# Designing a minibinder for bacterial ribosome-binding factor A

Target sequence: MRGHKHERIESRLVKEISYLILRSIKDPRIQGVHVVSVKLSPDHHLARVYYSTLNESSDVADVQRGLDSAKGFMRSEIRKTLPLKVIPEIAFFFDPSIREGDRILGILRELDKEKQKPPQP

Starting binder: SKIKKEILKALGKWIKKLAKYLKQAIKLKIMMVEIGDDDEDVKKRIRYMFKNFRKKFKEVKKAYKKVKKQ

Predicted structure:
């Protein structure tokens, strides 16, 4: 049951959660987090927040723990700033798509290097 | 070839995702202006995010064109 109101709320949640991560949460574990999307349940009681990290070396388990520890603060701030009838619970999920894309580019770069290698005697 | 088509499909999907991420970074910058938040650290982090995605976007488009020509 996805309509224009549902999508509008998801878009507002992406912006608000992104802003809170950048501006209001001091946990160094989550400083490189990028919010990819939010999927709001049909009854609006759960917001699934999909995130990635800009740094491939980030420990996803540490990032996940930092995000999970900030859930209550974020929900409290969302209640204050967005005029929602239902304030969703927040769940964070890692999205590997940035890392998958970077892996494909790495493979293509290695293939280019092999084509340009001088022949060995 | 099947491998070439799969690579182009994956790169095409990645191009679309990177365009979306660039738009998200712009919307976040606009939000900062609208609410009057001019924090320099937050602006720098948004700028870093945008530059990072823009660099990847350019690289993926170049790779797409190169693979397509093969």

All structures and binding changes here are a model's predictions, not measurements.

## L11W + V67F

Binder L11 and V67, one on each helix, both touch target L108. Does L11W + V67F keep, gain or lose binding?

Prediction: It likely loses a great deal.

Both rings still meet target L108, and W11 adds L105, but binder Q24's distant hydrogen bond to target H34 disappears. Two bulky aromatics may crowd this patch and shift the binder. We keep the starting design as the current lead.

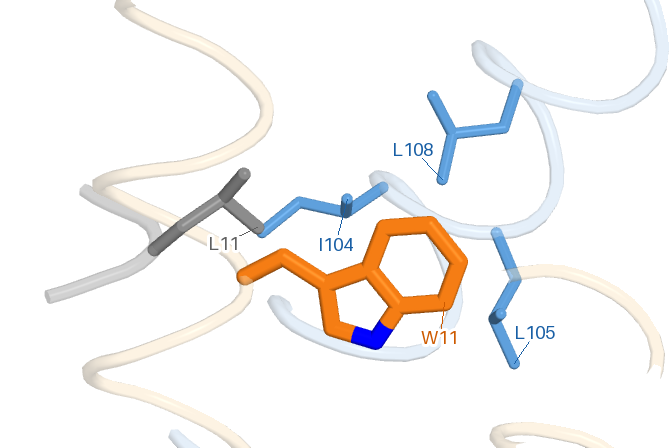
L11W near target I104, L105 and L108, with the old side chain gray, the new orange and the target blue. Throughout, dashed lines are the polar contacts of just the one model drawn; a bond that most other predictions lack is treated as absent in the text.

## L11I + V60T

Binder L11 rests against target L108, and V60 against L105. How would affinity compare with L11I + V60T?

Prediction: Roughly unchanged.

Each replacement keeps its partner, probably because its size is similar. The lead stays.

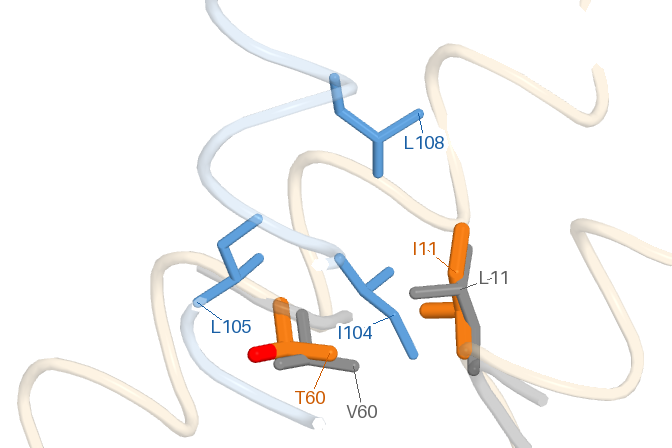
L11I and V60T beside target I104, L105 and L108.

## K20L + R45K

Binder K20 grazes target V36 and S37, while R45 hydrogen-bonds to target L22 and Q31. Would K20L + R45K make a better binder?

Prediction: No, an equivalent one.

L20 makes no lasting contact. K45 preserves the charge and all but the bond to target Q31's backbone, so lysine seems an adequate substitute. Neither mutation is kept.

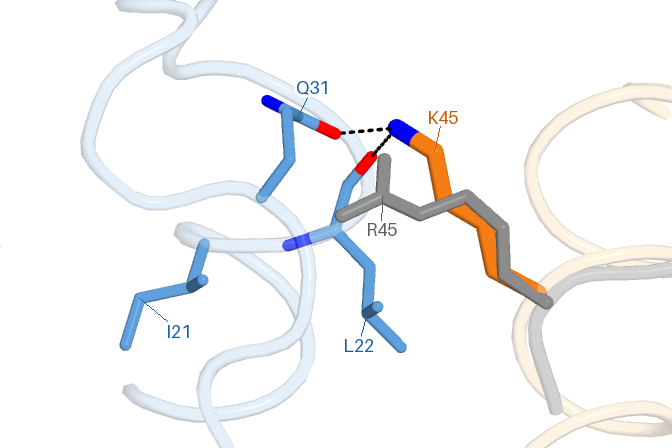
R45K with target I21, L22 and Q31.

## Y48I + F53Y

On the binder's second helix, Y48 touches target L54, and F53 sits against H34, L54 and I98. Might Y48I + F53Y bind more poorly?

Prediction: Yes, poorer binding is expected.

I48 falls out of contact, and Y53 loses target I98. The shorter side chain, the added hydroxyl or both could be responsible. The lead is unchanged.

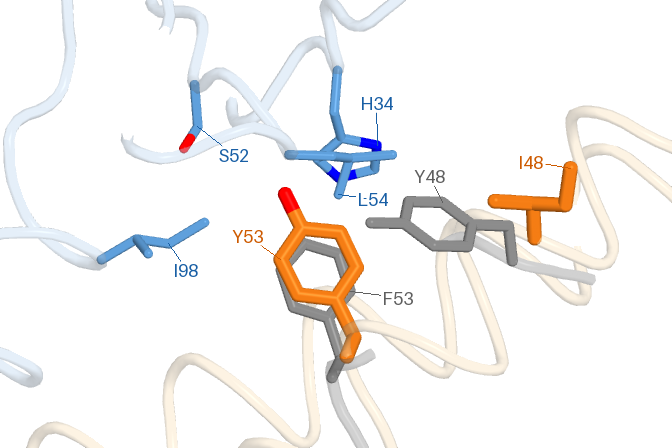
F53Y and Y48I near target H34, S52, L54 and I98.

## A10L + F53Y + E59F

Binder A10 skims target I104, and F53 meets H34, L54 and I98. Binder E59 touches target L105 and forms a salt bridge with R109. Would A10L + F53Y + E59F compromise the hold?

Prediction: Yes, it likely would.

L10 settles against target I104 and Y53 keeps its partners, but F59 cannot form the salt bridge. Both F53Y designs fare worse, hinting that a hydroxyl is unwelcome there, though neither isolates it. We discard all three.

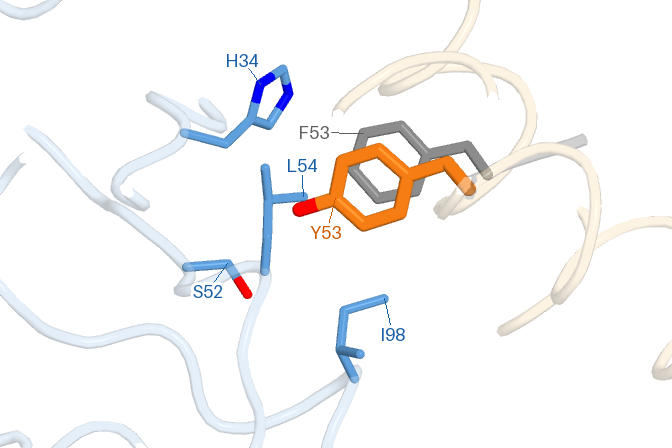
F53Y among target H34, S52, L54 and I98.

## Y21L + Q24T

Binder Y21 touches target H34, V36 and I98 and hydrogen-bonds to S97. Binder Q24 bonds to target H34 and V36's backbone. What happens to binding with Y21L + Q24T?

Prediction: It likely holds steady.

L21 retains target H34 and V36, while T24 finds V14. Nonpolar contact may compensate for the lost hydrogen bonds. The lead stands.

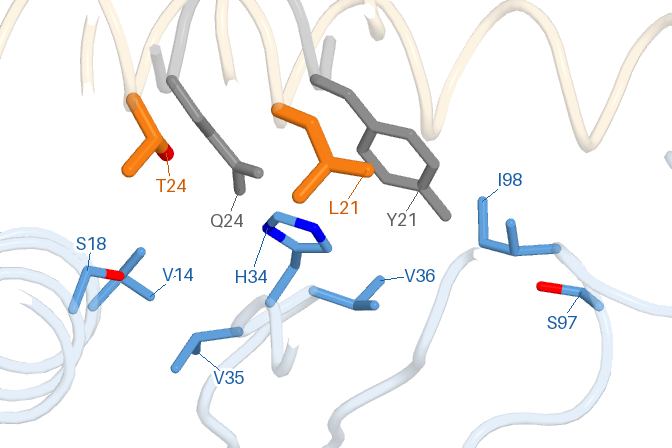
Y21L and Q24T with target V14, S18, H34, V36 and their neighbors.

## Y21L + K27D

Binder Y21 spans target H34, V36, S97 and I98, while K27, farther along the first helix, brushes target K15. Where would Y21L + K27D leave affinity?

Prediction: Higher than the current lead's.

L21 leans on target H34, D27 contacts K15, and binder K17 gains a salt bridge to target D95. Replacing a positive charge with a negative one beside a lysine plausibly helps, although K27D is not tested alone. This becomes the lead.

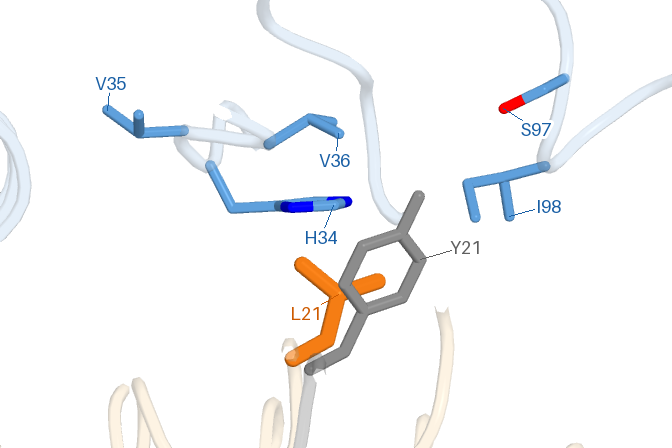
Y21L beside target H34, V35, V36, S97 and I98.

## W14Y + D27Y + M49V

Binder W14 lies over target E100, G101 and I104. Binder D27 touches target K15, and M49 meets L22 and L54. Is W14Y + D27Y + M49V worth ordering as an upgrade?

Prediction: No, it should bind worse.

Y14 shifts to target I98, G101 and L105 and hydrogen-bonds to D102, while V49 only grazes L54. Y27 still touches target K15 but lacks the complementary charge, one possible cause. The lead stays.

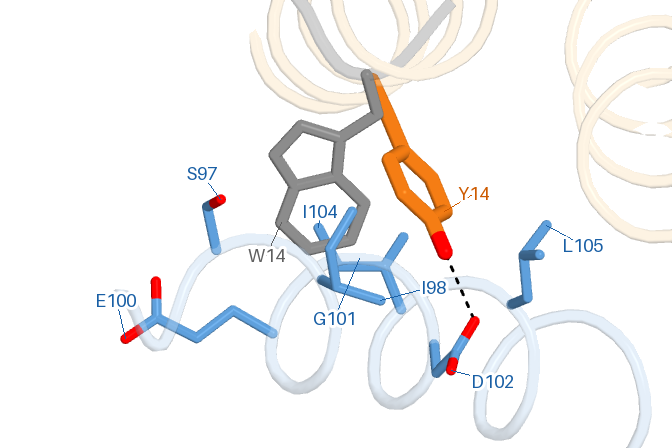
W14Y along the target stretch from S97 to L105.

## A10I + W14M + K17R

Binder A10 has no stable partner, and W14 covers target E100, G101 and I104. Binder K17 contacts target V36, S97 and I98 and pairs with D95. Should we expect weaker binding from A10I + W14M + K17R?

Prediction: No, it should bind better.

I10 takes over target E100 and I104, M14 lies along I98, G101 and L105, and R17 keeps the salt bridge. A larger side chain at 10 and a flexible one at 14 may together fit this target helix more closely. All three join the lead.

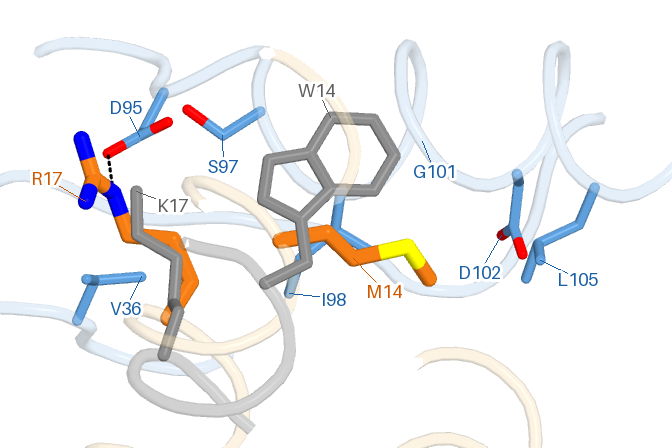
W14M and K17R with target D95, S97, I98, G101, L105 and nearby residues.

## K13N + L18V

Binder K13 has only a glancing contact with target S97, and L18 touches I98. Would K13N + L18V loosen the grip?

Prediction: Unlikely; it probably stays the same.

Both contacts persist, suggesting that shorter side chains suffice here. We keep the current lead.

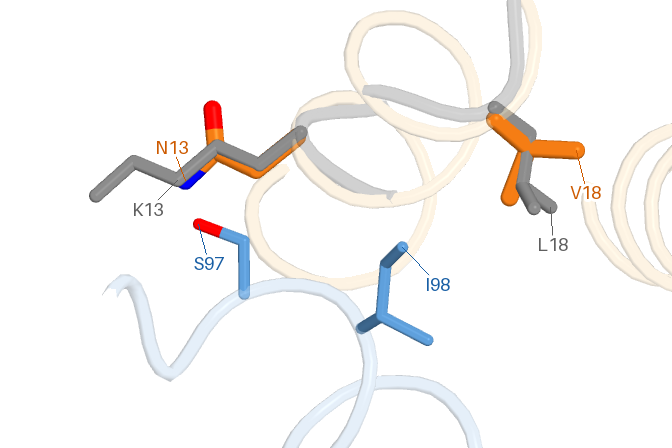
L18V and K13N near target S97 and I98.

## K20F + L21H + R45L

Binder K20 brushes target V36 and S37, L21 touches H34 and V36, and R45 hydrogen-bonds to L22's backbone. Does K20F + L21H + R45L gain, keep or lose binding?

Prediction: A loss is likely.

F20 reaches target V36 and H21 adds a hydrogen bond to S52, but L45 cannot bond through its side chain and scarcely meets L22. That loss, or a polar histidine at 21, may outweigh the additions. None is kept.

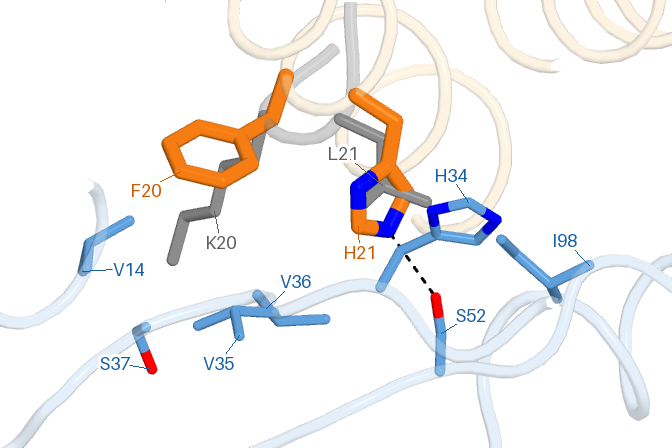
L21H and K20F near target H34, V36, S37 and S52.

## L18V + K20L + K55A

Binder L18 touches target I98, K20 skims V36 and S37, and K55 has no regular partner. How would affinity change with L18V + K20L + K55A?

Prediction: It should be comparable.

V18 keeps target I98, while L20 and A55 remain peripheral, which probably explains the tolerance. The lead is unchanged.

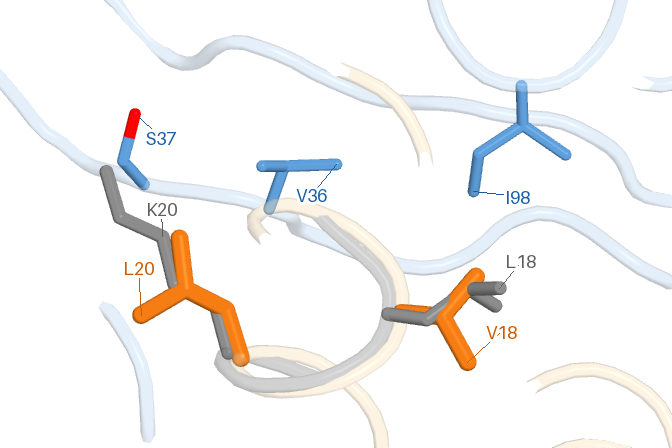
L18V and K20L with target V36, S37 and I98.

## Q24T + A25Y

Binder Q24 now rests against target V14, and A25 makes no consistent contact. Would Q24T + A25Y give a better binder?

Prediction: No, about an equal one.

T24 keeps target V14, and Y25 hydrogen-bonds to H34. The contacts do not explain why that bond brings no gain. The lead stands.

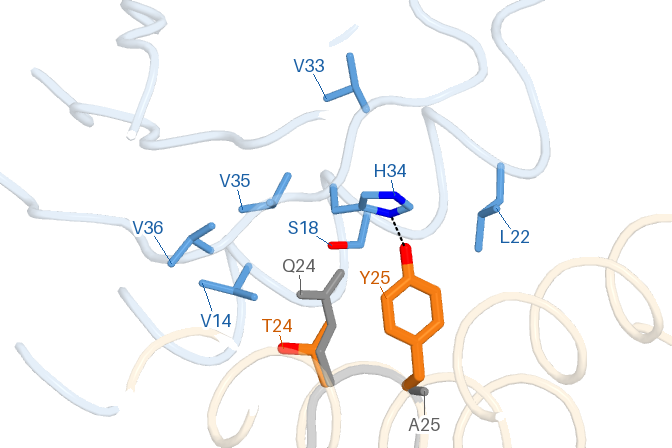
Q24T and A25Y near target V14, S18, L22 and V33 through V36.

## Q24T + M49N

Binder Q24 touches target V14, while M49 lies against L22 and H34. Might Q24T + M49N weaken binding?

Prediction: No, stronger binding is expected.

T24 retains target V14, and N49 largely withdraws. Binder L28, V42 and K56 gain contacts with target K15, L22 and L54, respectively. Both earlier Q24T designs are neutral, so M49N may help the helices settle, but it is not isolated. Both mutations enter the lead.

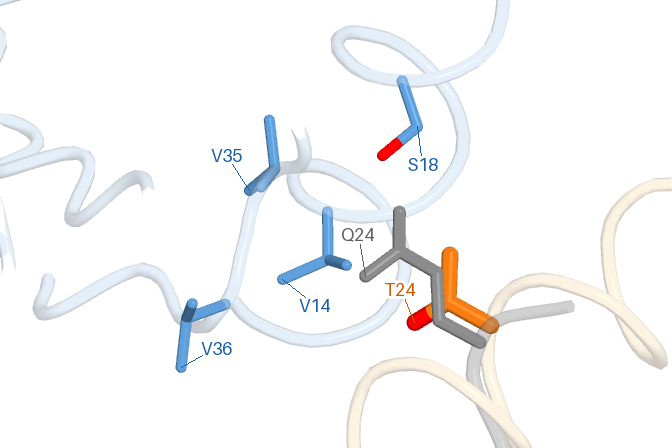
Q24T beside target V14, S18, V35 and V36.

## M14N + I35Y + D37Y

Binder M14 touches target I98, G101, D102 and L105, and I35 meets Y19. In the binder's loop, D37 hydrogen-bonds to target Y19 and forms a salt bridge with R23. Would M14N + I35Y + D37Y compromise the hold?

Prediction: Yes, probably.

N14 keeps only target I98 and G101, Y35 bonds to R12, and Y37 touches Y19. Target R23 loses its salt bridges to both binder D37 and D39, a likely cost alongside the reduced contact at 14. The lead stays.

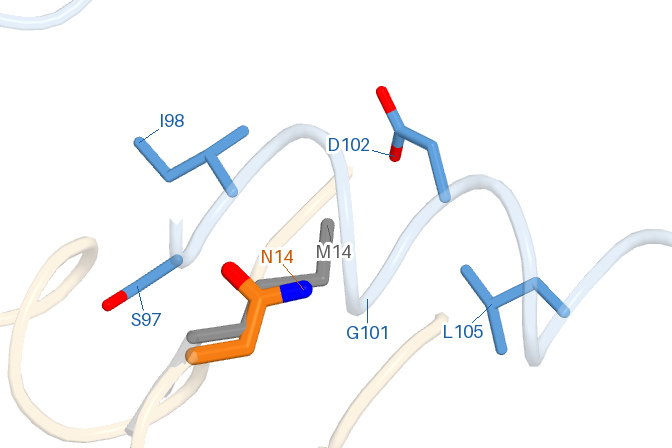
M14N with target S97, I98, G101, D102 and L105.

## I10K + E59D

Binder I10 touches target E100 and I104, while E59 meets L105 and pairs with R109. What does I10K + E59D do to binding?

Prediction: It likely stays about the same.

K10 keeps target I104 and forms a salt bridge with E100, while the shorter D59 loses R109. The changes may cancel, and neither is kept.

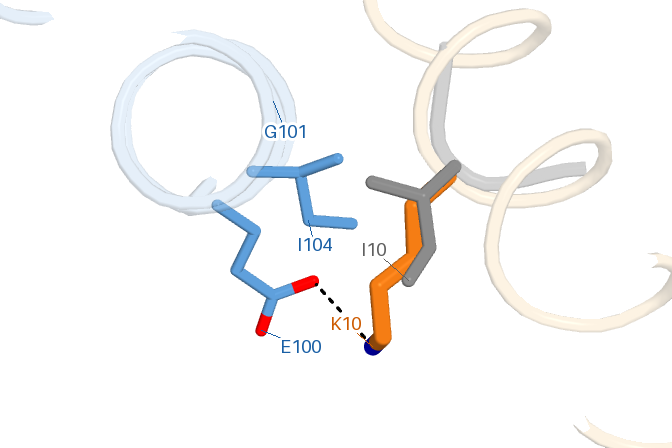
I10K near target E100, G101 and I104.

## What this target wants

The best design carries A10I + W14M + K17R + Y21L + Q24T + K27D + M49N and is predicted to bind far better than the start.

Final binder: SKIKKEILKILGKMIKRLAKLLKTAIDLKIMMVEIGDDDEDVKKRIRYNFKNFRKKFKEVKKAYKKVKKQ

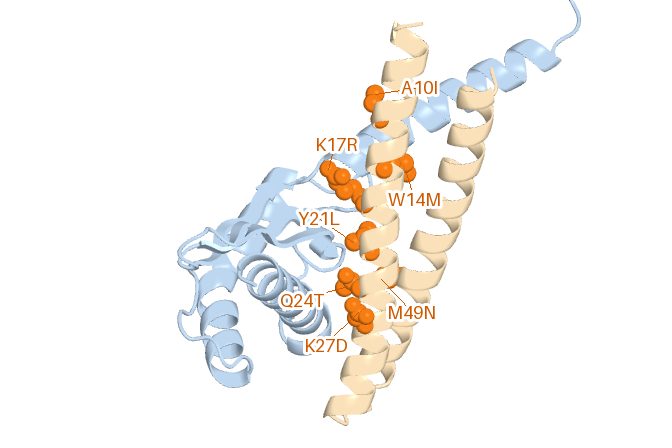
The final complex, with the target pale blue, the binder pale orange and mutated side chains as orange spheres.

The predictions favor medium-sized nonpolar side chains at binder positions 10, 11, 14, 18, 60 and 67, facing the target helix from I98 to L108. Lysine may also serve at 10. Near target V14, H34, V36 and L54, they favor binder L21, T24 and F53, with a small polar N49. Binder L28, M31, I35, V42 and I46 cover the patch around target Y19 and L22, though most go untested.

The favored charges complement the target: binder R17 faces target D95, D27 faces K15, D37 and D39 face R23, and E59 faces R109. Binder position 45 suits arginine or lysine, which can hydrogen-bond to target L22's backbone.

The models argue against paired aromatics at binder 11 and 67, tyrosine at 53, and uncharged replacements at 27, 37, 45 or 59. Each warning comes from combined mutations, so individual blame remains uncertain.